User: The target is a DUF3253 domain-containing protein from Ruficoccus: MDEAKMRRVIFGVTRERGESGTACPSDAARKISPYKWRALMPQIIGAARRMAADGEIVMVQNGQPVDPATAKGAFRLRLPPGKF

The starting nanobody is: DVQLQESGGGLVQAGGSLRLSCAASGSISSLSLMGWWRQAPGKEREFVARIYRGGSTQLADSVKGRFTISIDSAENTLALQMNRLKPEDTAVYYCFAMTSTNYWGQGTQVTVSS

Structure prediction before any mutation:
Amino acid sequence: MDEAKMRRVIFGVTRERGESGTACPSDAARKISPYKWRALMPQIIGAARRMAADGEIVMVQNGQPVDPATAKGAFRLRLPPGKF
Amino acid sequence: DVQLQESGGGLVQAGGSLRLSCAASGSISSLSLMGWWRQAPGKEREFVARIYRGGSTQLADSVKGRFTISIDSAENTLALQMNRLKPEDTAVYYCFAMTSTNYWGQGTQVTVSS
């Protein structure tokens, strides 16, 4: 799947949650493919992690930002400061 | 609630250096993500640098190689070392921190003259 499209959808669902809200990576997968979203999850998770490493989005676990270089397990997504 | 206070701004000639500091009211080690944003007159707020509690850093392309972000746990401060300053670096610099919510400082003016 196109990396740029995945990034646009990931950012879009995250932005819809507002400055202090969070989104699940599955929200992006479901927007792309409502019926087959589970099959997309590895690609979407990979894209989200790359976005976090680039500073375009913030990975969150237990309500706190986590370092994308070391964080393991499931995560949610949040806008970086200054993005609305 | 976390209170953030910037210091170290001022007027400097192009090619010069400044070191900004951001003091936090609580333990800085409890903050998951800290950093600096800046806003020049008539422009939108721009990302400068961030540092995670784990030590990973990210810098904007426009400041890579010139700016360094660090945490001084002993002084409980976040720092931004700015070298080889250019007039384009002129802005109000804001300290930020993120936990479950966003915290912003009041800003400190940096002016780089040609």

Where does it sit?

Expert: In the model, CDR1 meets the target's Gln64 and Pro65, CDR2 its Ala52–Gly55 and Val66–Pro68 stretches, and CDR3 its Arg78 and surroundings. Framework tryptophans cover target Pro81. Numbering is sequential, not Kabat. All structures and outcomes here are computed predictions, with no assay behind them.

User: Is the G54K, M98E, T99N, S100N variant worse at binding than the parent sequence?

Expert: Yes, it is predicted to be far worse, with no reliable placement. Binder Met98 originally nestles among target Val58, Pro65, Arg78, Pro80 and Pro81. Glutamate may suit that largely nonpolar patch poorly, though the other swaps could contribute.

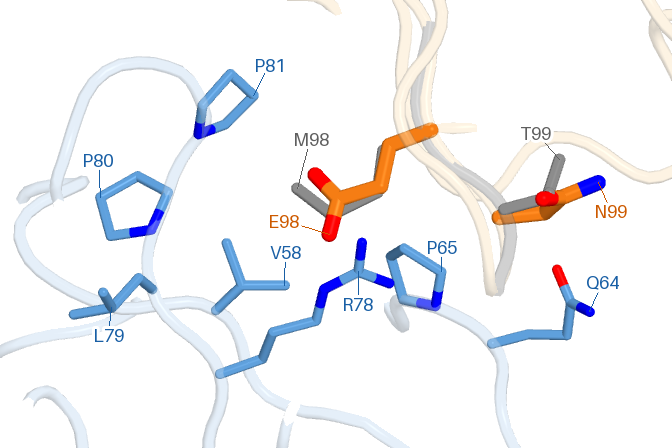
M98E and T99N overlaid on the parent's pose near target Val58, Pro65 and Arg78, with old side chains gray, new ones orange and target residues blue. The close-ups each come from a single predicted structure, whose polar contacts are dashed; only those that persist from model to model count as bonds in the text.

User: Could S56N with S100L weaken the interaction?

Expert: Yes, it likely weakens it greatly. Binder position 56 loses its backbone hydrogen bond to target Asp67 but still bonds through asparagine. Leu100 keeps the backbone bond to target Arg78 and adds contact with Gly63. These contacts don't explain the drop.

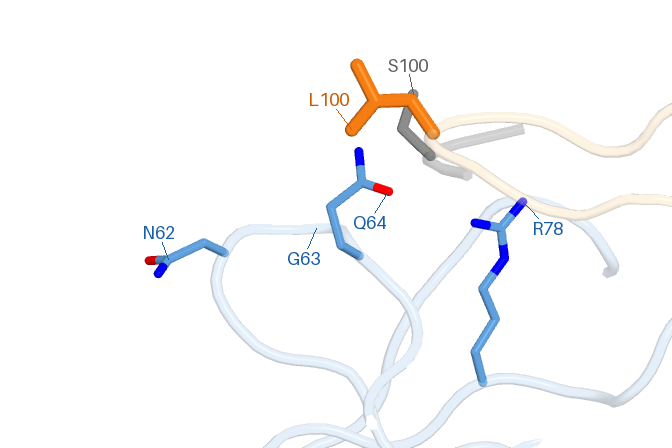
S100L beside target Gly63 and Arg78.

User: Evaluate S32M, M98V, S100Y and T101D against the parent.

Expert: They probably underperform badly, and the pose is uncertain. Methionine cannot reproduce binder Ser32's hydrogen bond to target Gln64, and valine may be too short to replace Met98.

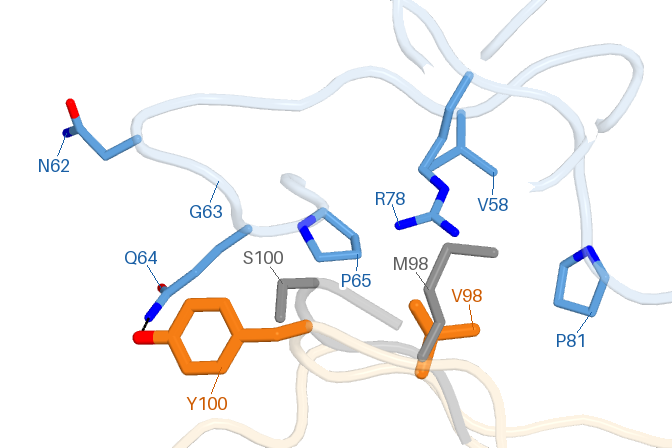
M98V and S100Y near target Val58, Gln64 and Arg78.

User: Is the Y52T, S56A variant a weaker binder?

Expert: Yes, much weaker in the prediction, with no dependable pose. The swaps remove the binder's ring lying along target Val66, Asp67 and Pro68, and a hydroxyl bonded to Asp67.

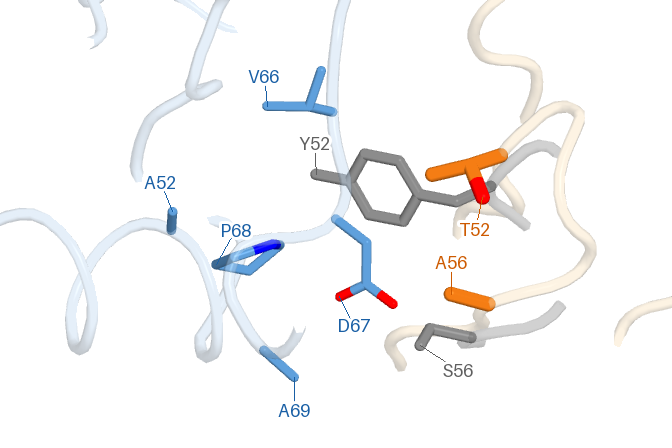
Y52T and S56A near target Val66, Asp67 and Pro68.

User: Could G54D with N102E loosen the complex?

Expert: Yes, probably severely; the model cannot settle on a placement. Binder position 54 skirts target Asp67, while Asn102 hydrogen-bonds to target Glu19 and Arg78. Each new acid could thus face a like charge.

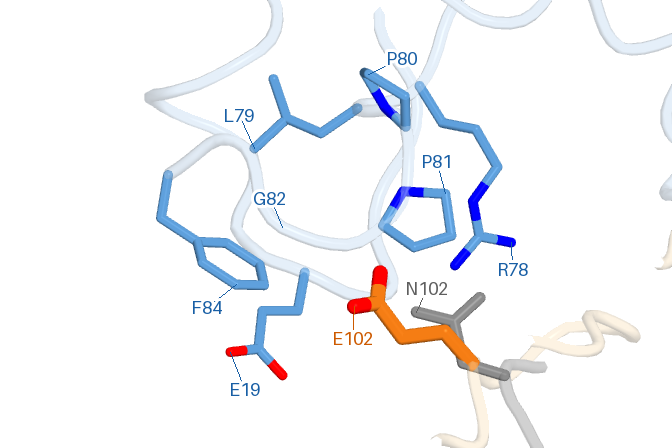
N102E near target Glu19 and Arg78.

User: How do S32T and N102F compare?

Expert: They probably fall far short. Binder Thr32 bonds to the target's Pro65 backbone instead of Gln64. Phe102 trades hydrogen bonds for contact with target Pro81, and binder Thr99 loses its backbone bond to Arg78. The bulky ring may displace CDR3.

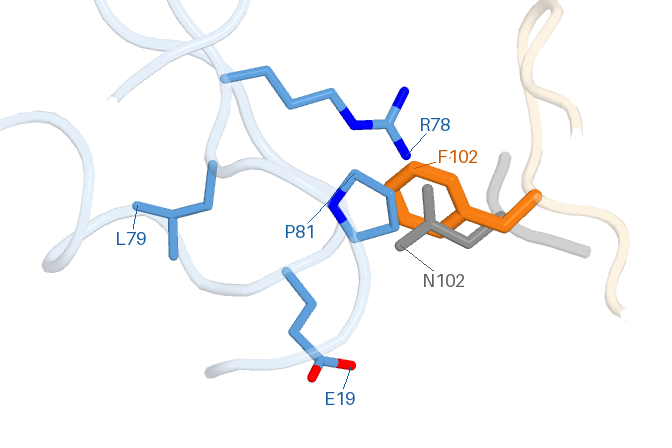
N102F near target Glu19, Arg78 and Pro81.

User: Is the Q58K, S100L, N102V variant worse?

Expert: No, it is predicted to be about equivalent, so the parent stays. Binder position 58 exchanges bonds to the target's Ala52 and Ala53 backbone for contact with Asp54. Leu100 reaches target Gly63, and Val102 meets Pro81 instead of Glu19 and Arg78. Gains and losses may cancel.

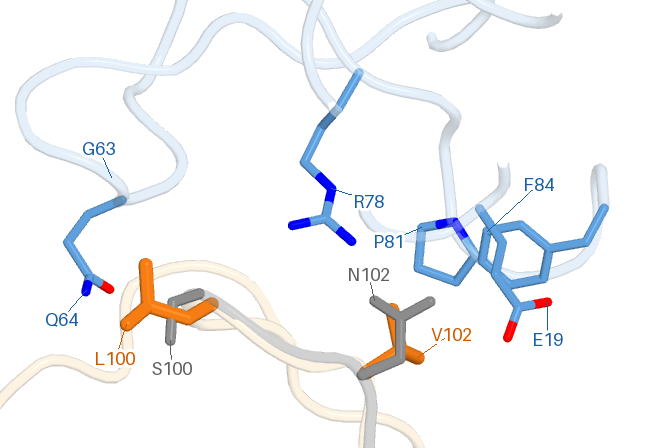
S100L and N102V near target Gly63, Arg78 and Pro81.

User: Could L33I, G54S and N102D weaken binding?

Expert: Yes, likely by a lot. Binder Ile33 still touches target Pro65, Ser54 gains a bond to Asp67, and Asp102 forms a salt bridge with Arg78. However, binder Ser56 and Thr99 lose their backbone bonds, which may outweigh those additions.

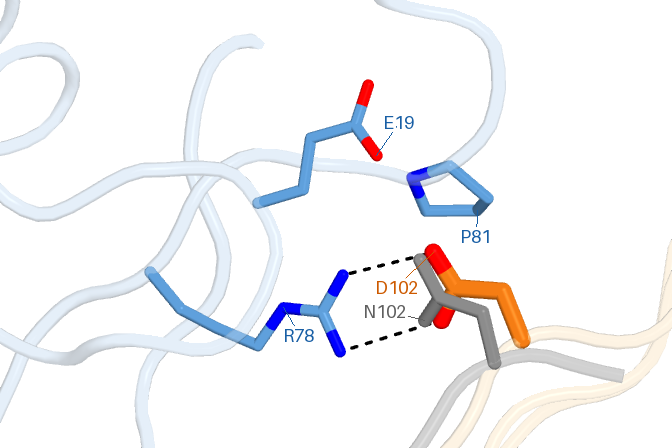
N102D near target Glu19 and Arg78.

User: Evaluate S56R, Q58M, S100D and T101Y.

Expert: They probably do far worse. Binder Arg56 replaces hydrogen bonds to target Asp67 with a salt bridge, and Met58 lies along target Ala53–Gly55 without glutamine's bonds. Contacts at binder positions 100 and 101 persist, leaving no clear cause.

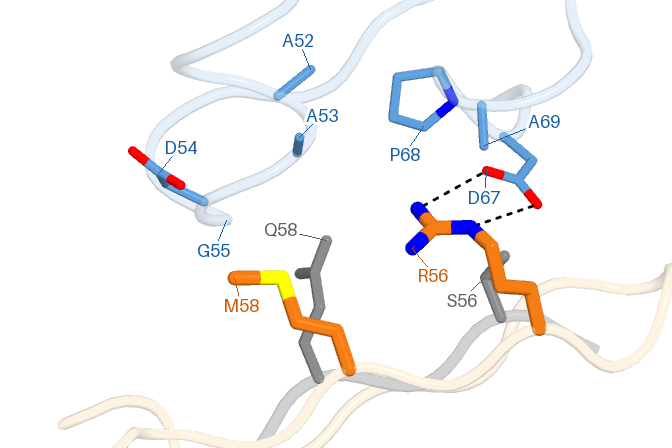
Q58M and S56R near target Ala53, Asp54 and Asp67.

User: Does the S32H, R50S, Y52W variant bind less well?

Expert: Yes, it is predicted to be worse. Binder Trp52 extends the ring's coverage to target Pro65, but His32 lacks the hydrogen bond to target Gln64, and Ser50 loses arginine's hold on target Gly55.

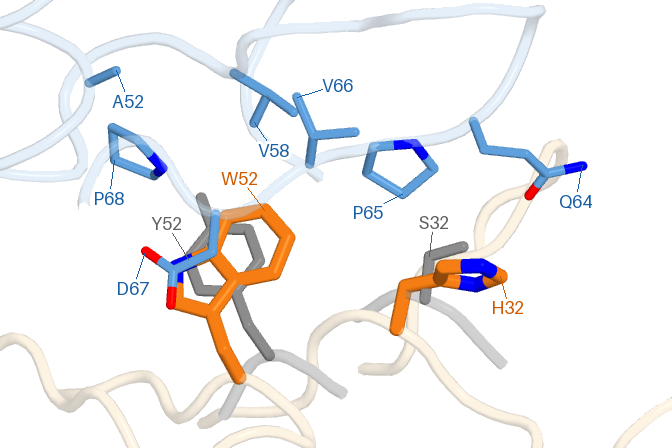
Y52W and S32H near target Gln64, Pro65 and Pro68.

User: Could R53K, S56N and Q58K weaken the interaction?

Expert: Unlikely; they should strengthen it, and this becomes the parent sequence. Binder Asn56 both bonds to and rests against target Asp67. Lys58 leaves glutamine's backbone partners for target Asp54, where opposite charges may help. Binder position 53 makes no lasting contact either way, and Leu33 gains target Val58. No swap can take sole credit.

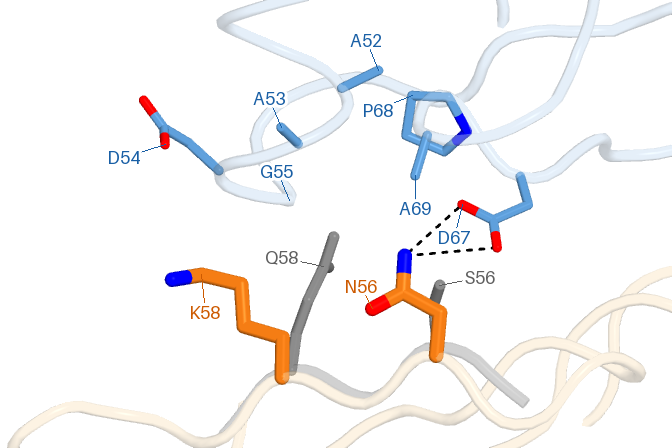
Q58K and S56N near target Asp54 and Asp67.

User: How do Y52E, F96L and S100N compare with this parent?

Expert: They probably underperform heavily, with no trustworthy pose. The binder loses rings that cover target Val66–Pro68 and Pro81, and its Glu52 would put an acid beside target Asp67.

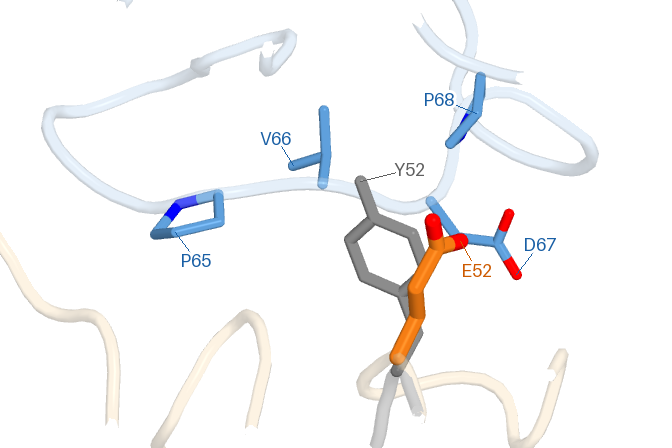
Y52E overlaid on the parent's pose near target Val66, Asp67 and Pro68.

User: Is the L33F, T99Q, N102E variant worse?

Expert: Yes, far worse by prediction. Binder Phe33 keeps target Pro65 but trades Val58 for Pro81. Glu102 turns a hydrogen bond with target Arg78 into a salt bridge, while position 99 loses its backbone bond there. Again, charge pairing appears insufficient.

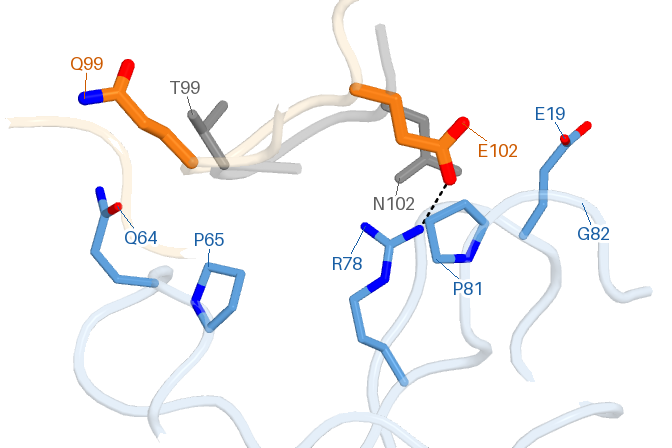
N102E and T99Q near target Gln64, Pro65 and Arg78.

User: Could Y52D, T99Q and S100N weaken binding?

Expert: Yes, likely sharply, and the placement is unresolved. Binder position 52 again exchanges its ring for an acid beside target Asp67, while the other swaps alter residues whose backbones hold target Arg78.

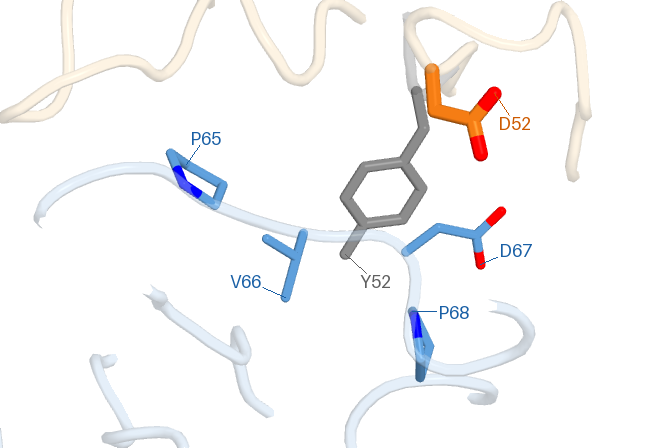
Y52D near target Val66, Asp67 and Pro68.

User: Evaluate S32K, Y52G, F96Y and S100Y.

Expert: They probably lag far behind, without a credible pose. Glycine leaves binder position 52 no side chain to cover target Val66–Pro68. The others add bulk where the binder meets target Pro65, Pro81 and Arg78.

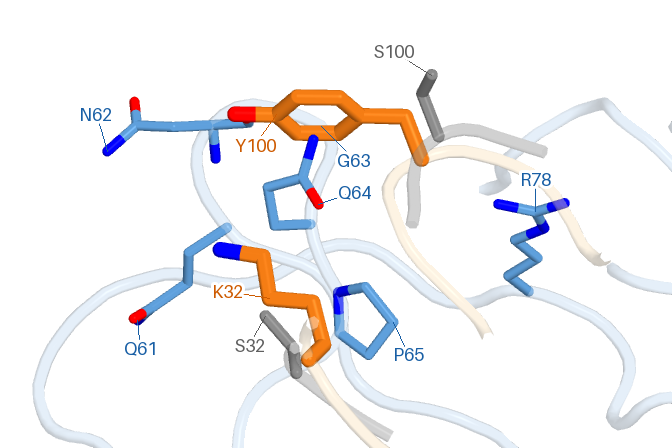
S100Y and S32K overlaid on the parent's pose near target Gln64, Pro65 and Arg78.

User: Is the S32N, N102V variant a weaker binder?

Expert: No, it is predicted to be stronger and becomes the parent. Binder Asn32 keeps serine's contact with target Pro65 and adds a bond to its backbone. Val102 gives up bonding to target Arg78 to lean on Pro81, plausibly a good fit for a compact nonpolar group. Binder Arg45 also gains a bond to the target's Gly82 backbone.

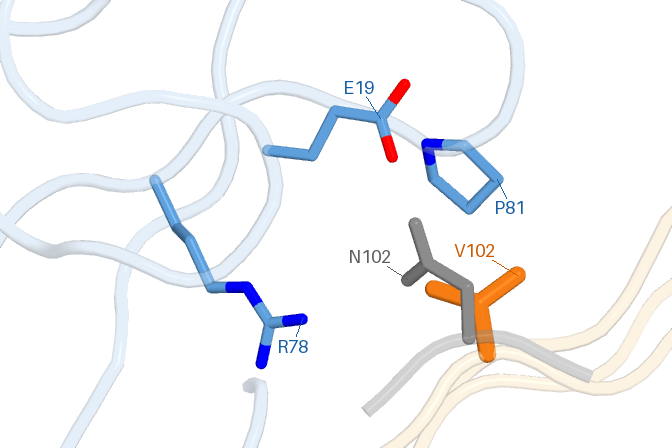
N102V near target Arg78 and Pro81.

User: Could L33H, R50D and F96Y weaken the interaction?

Expert: Yes, probably greatly; no convincing pose emerges. Binder Leu33 and Phe96, against target Pro65 and Pro81, become more polar. Binder Arg50, now bonded to the target's Ala53 backbone, becomes an acid unlikely to replace that bond.

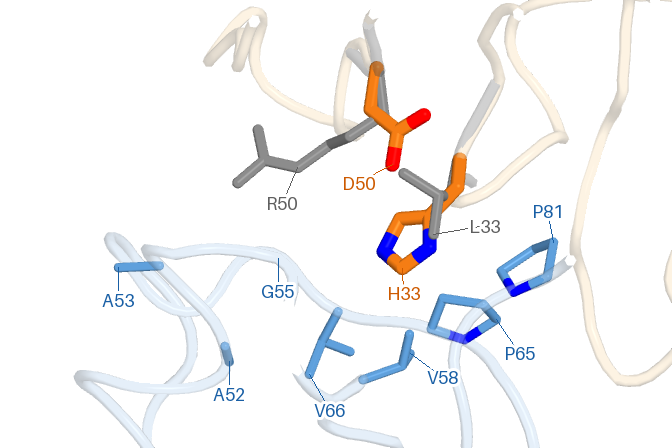
L33H and R50D overlaid on the parent's pose near target Ala53 and Pro65.

User: How do L33I, Y52N and S100P fare?

Expert: They probably underperform by a wide margin, with an uncertain placement. The binder loses its ring at 52 and reshapes its contact with target Pro65. Proline also lacks a backbone NH, which could disrupt binder position 100's bonding to target Gln64 and Arg78.

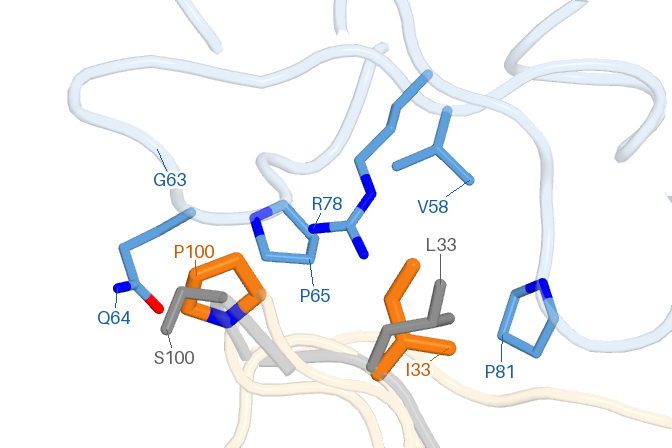
S100P and L33I overlaid on the parent's pose near target Gln64, Pro65 and Arg78.

User: Is the Y52F, T57A, S100L, T101E variant worse?

Expert: No, it is predicted to be better and is carried forward. Binder Phe52 preserves the contacts with target Val66–Pro68, suggesting the hydroxyl is dispensable. Leu100 drops the bond to target Gln64, keeps Arg78, and touches Val60 and Gly63. Binder Glu101 only grazes the target, and Ala57 makes no steady contact. Binder Leu33, Trp37 and Phe47 also pick up target Phe84, so the gain may be shared.

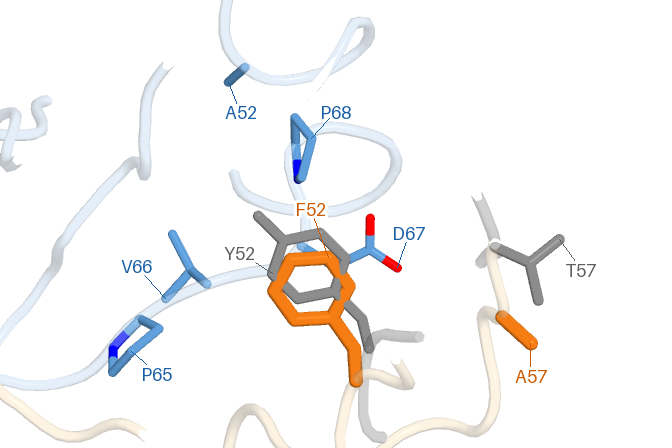
Y52F and T57A near target Val66, Asp67 and Pro68.

User: Which design comes out best?

Expert: That last variant, predicted to be far better than the start, with a confidently modelled interface: DVQLQESGGGLVQAGGSLRLSCAASGSISSLNLMGWWRQAPGKEREFVARIFKGGNAKLADSVKGRFTISIDSAENTLALQMNRLKPEDTAVYYCFAMTLEVYWGQGTQVTVSS

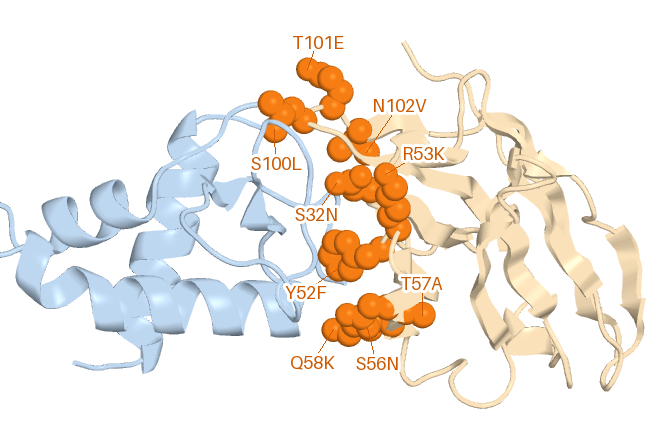
The final complex, with the target pale blue, the binder pale orange and side chains that differ from the start as orange spheres.

User: What does this target want from a binder?

Expert: The predictions favor an aromatic ring at binder position 52 over target Val66–Pro68, and nonpolar Leu33 and Met98 around target Pro65. The binder's Trp37, Phe47, Phe96, Val102 and Trp104 form a hydrophobic surface for target Pro81 and Phe84.

Polar support comes from binder Asn32 to the target's Pro65 backbone, Asn56 to Asp67, Lys58 to the Asp54 and Phe84 backbones, and the CDR3 backbone to Arg78. Context matters, since S56N and S100L do poorly together in the starting design yet both appear in the best.

The predictions argue against losing the ring at binder position 52, placing an acid or bulky ring at 102, or replacing Met98, and new salt bridges do not rescue a variant. Because swaps always come in groups, these preferences remain inferences.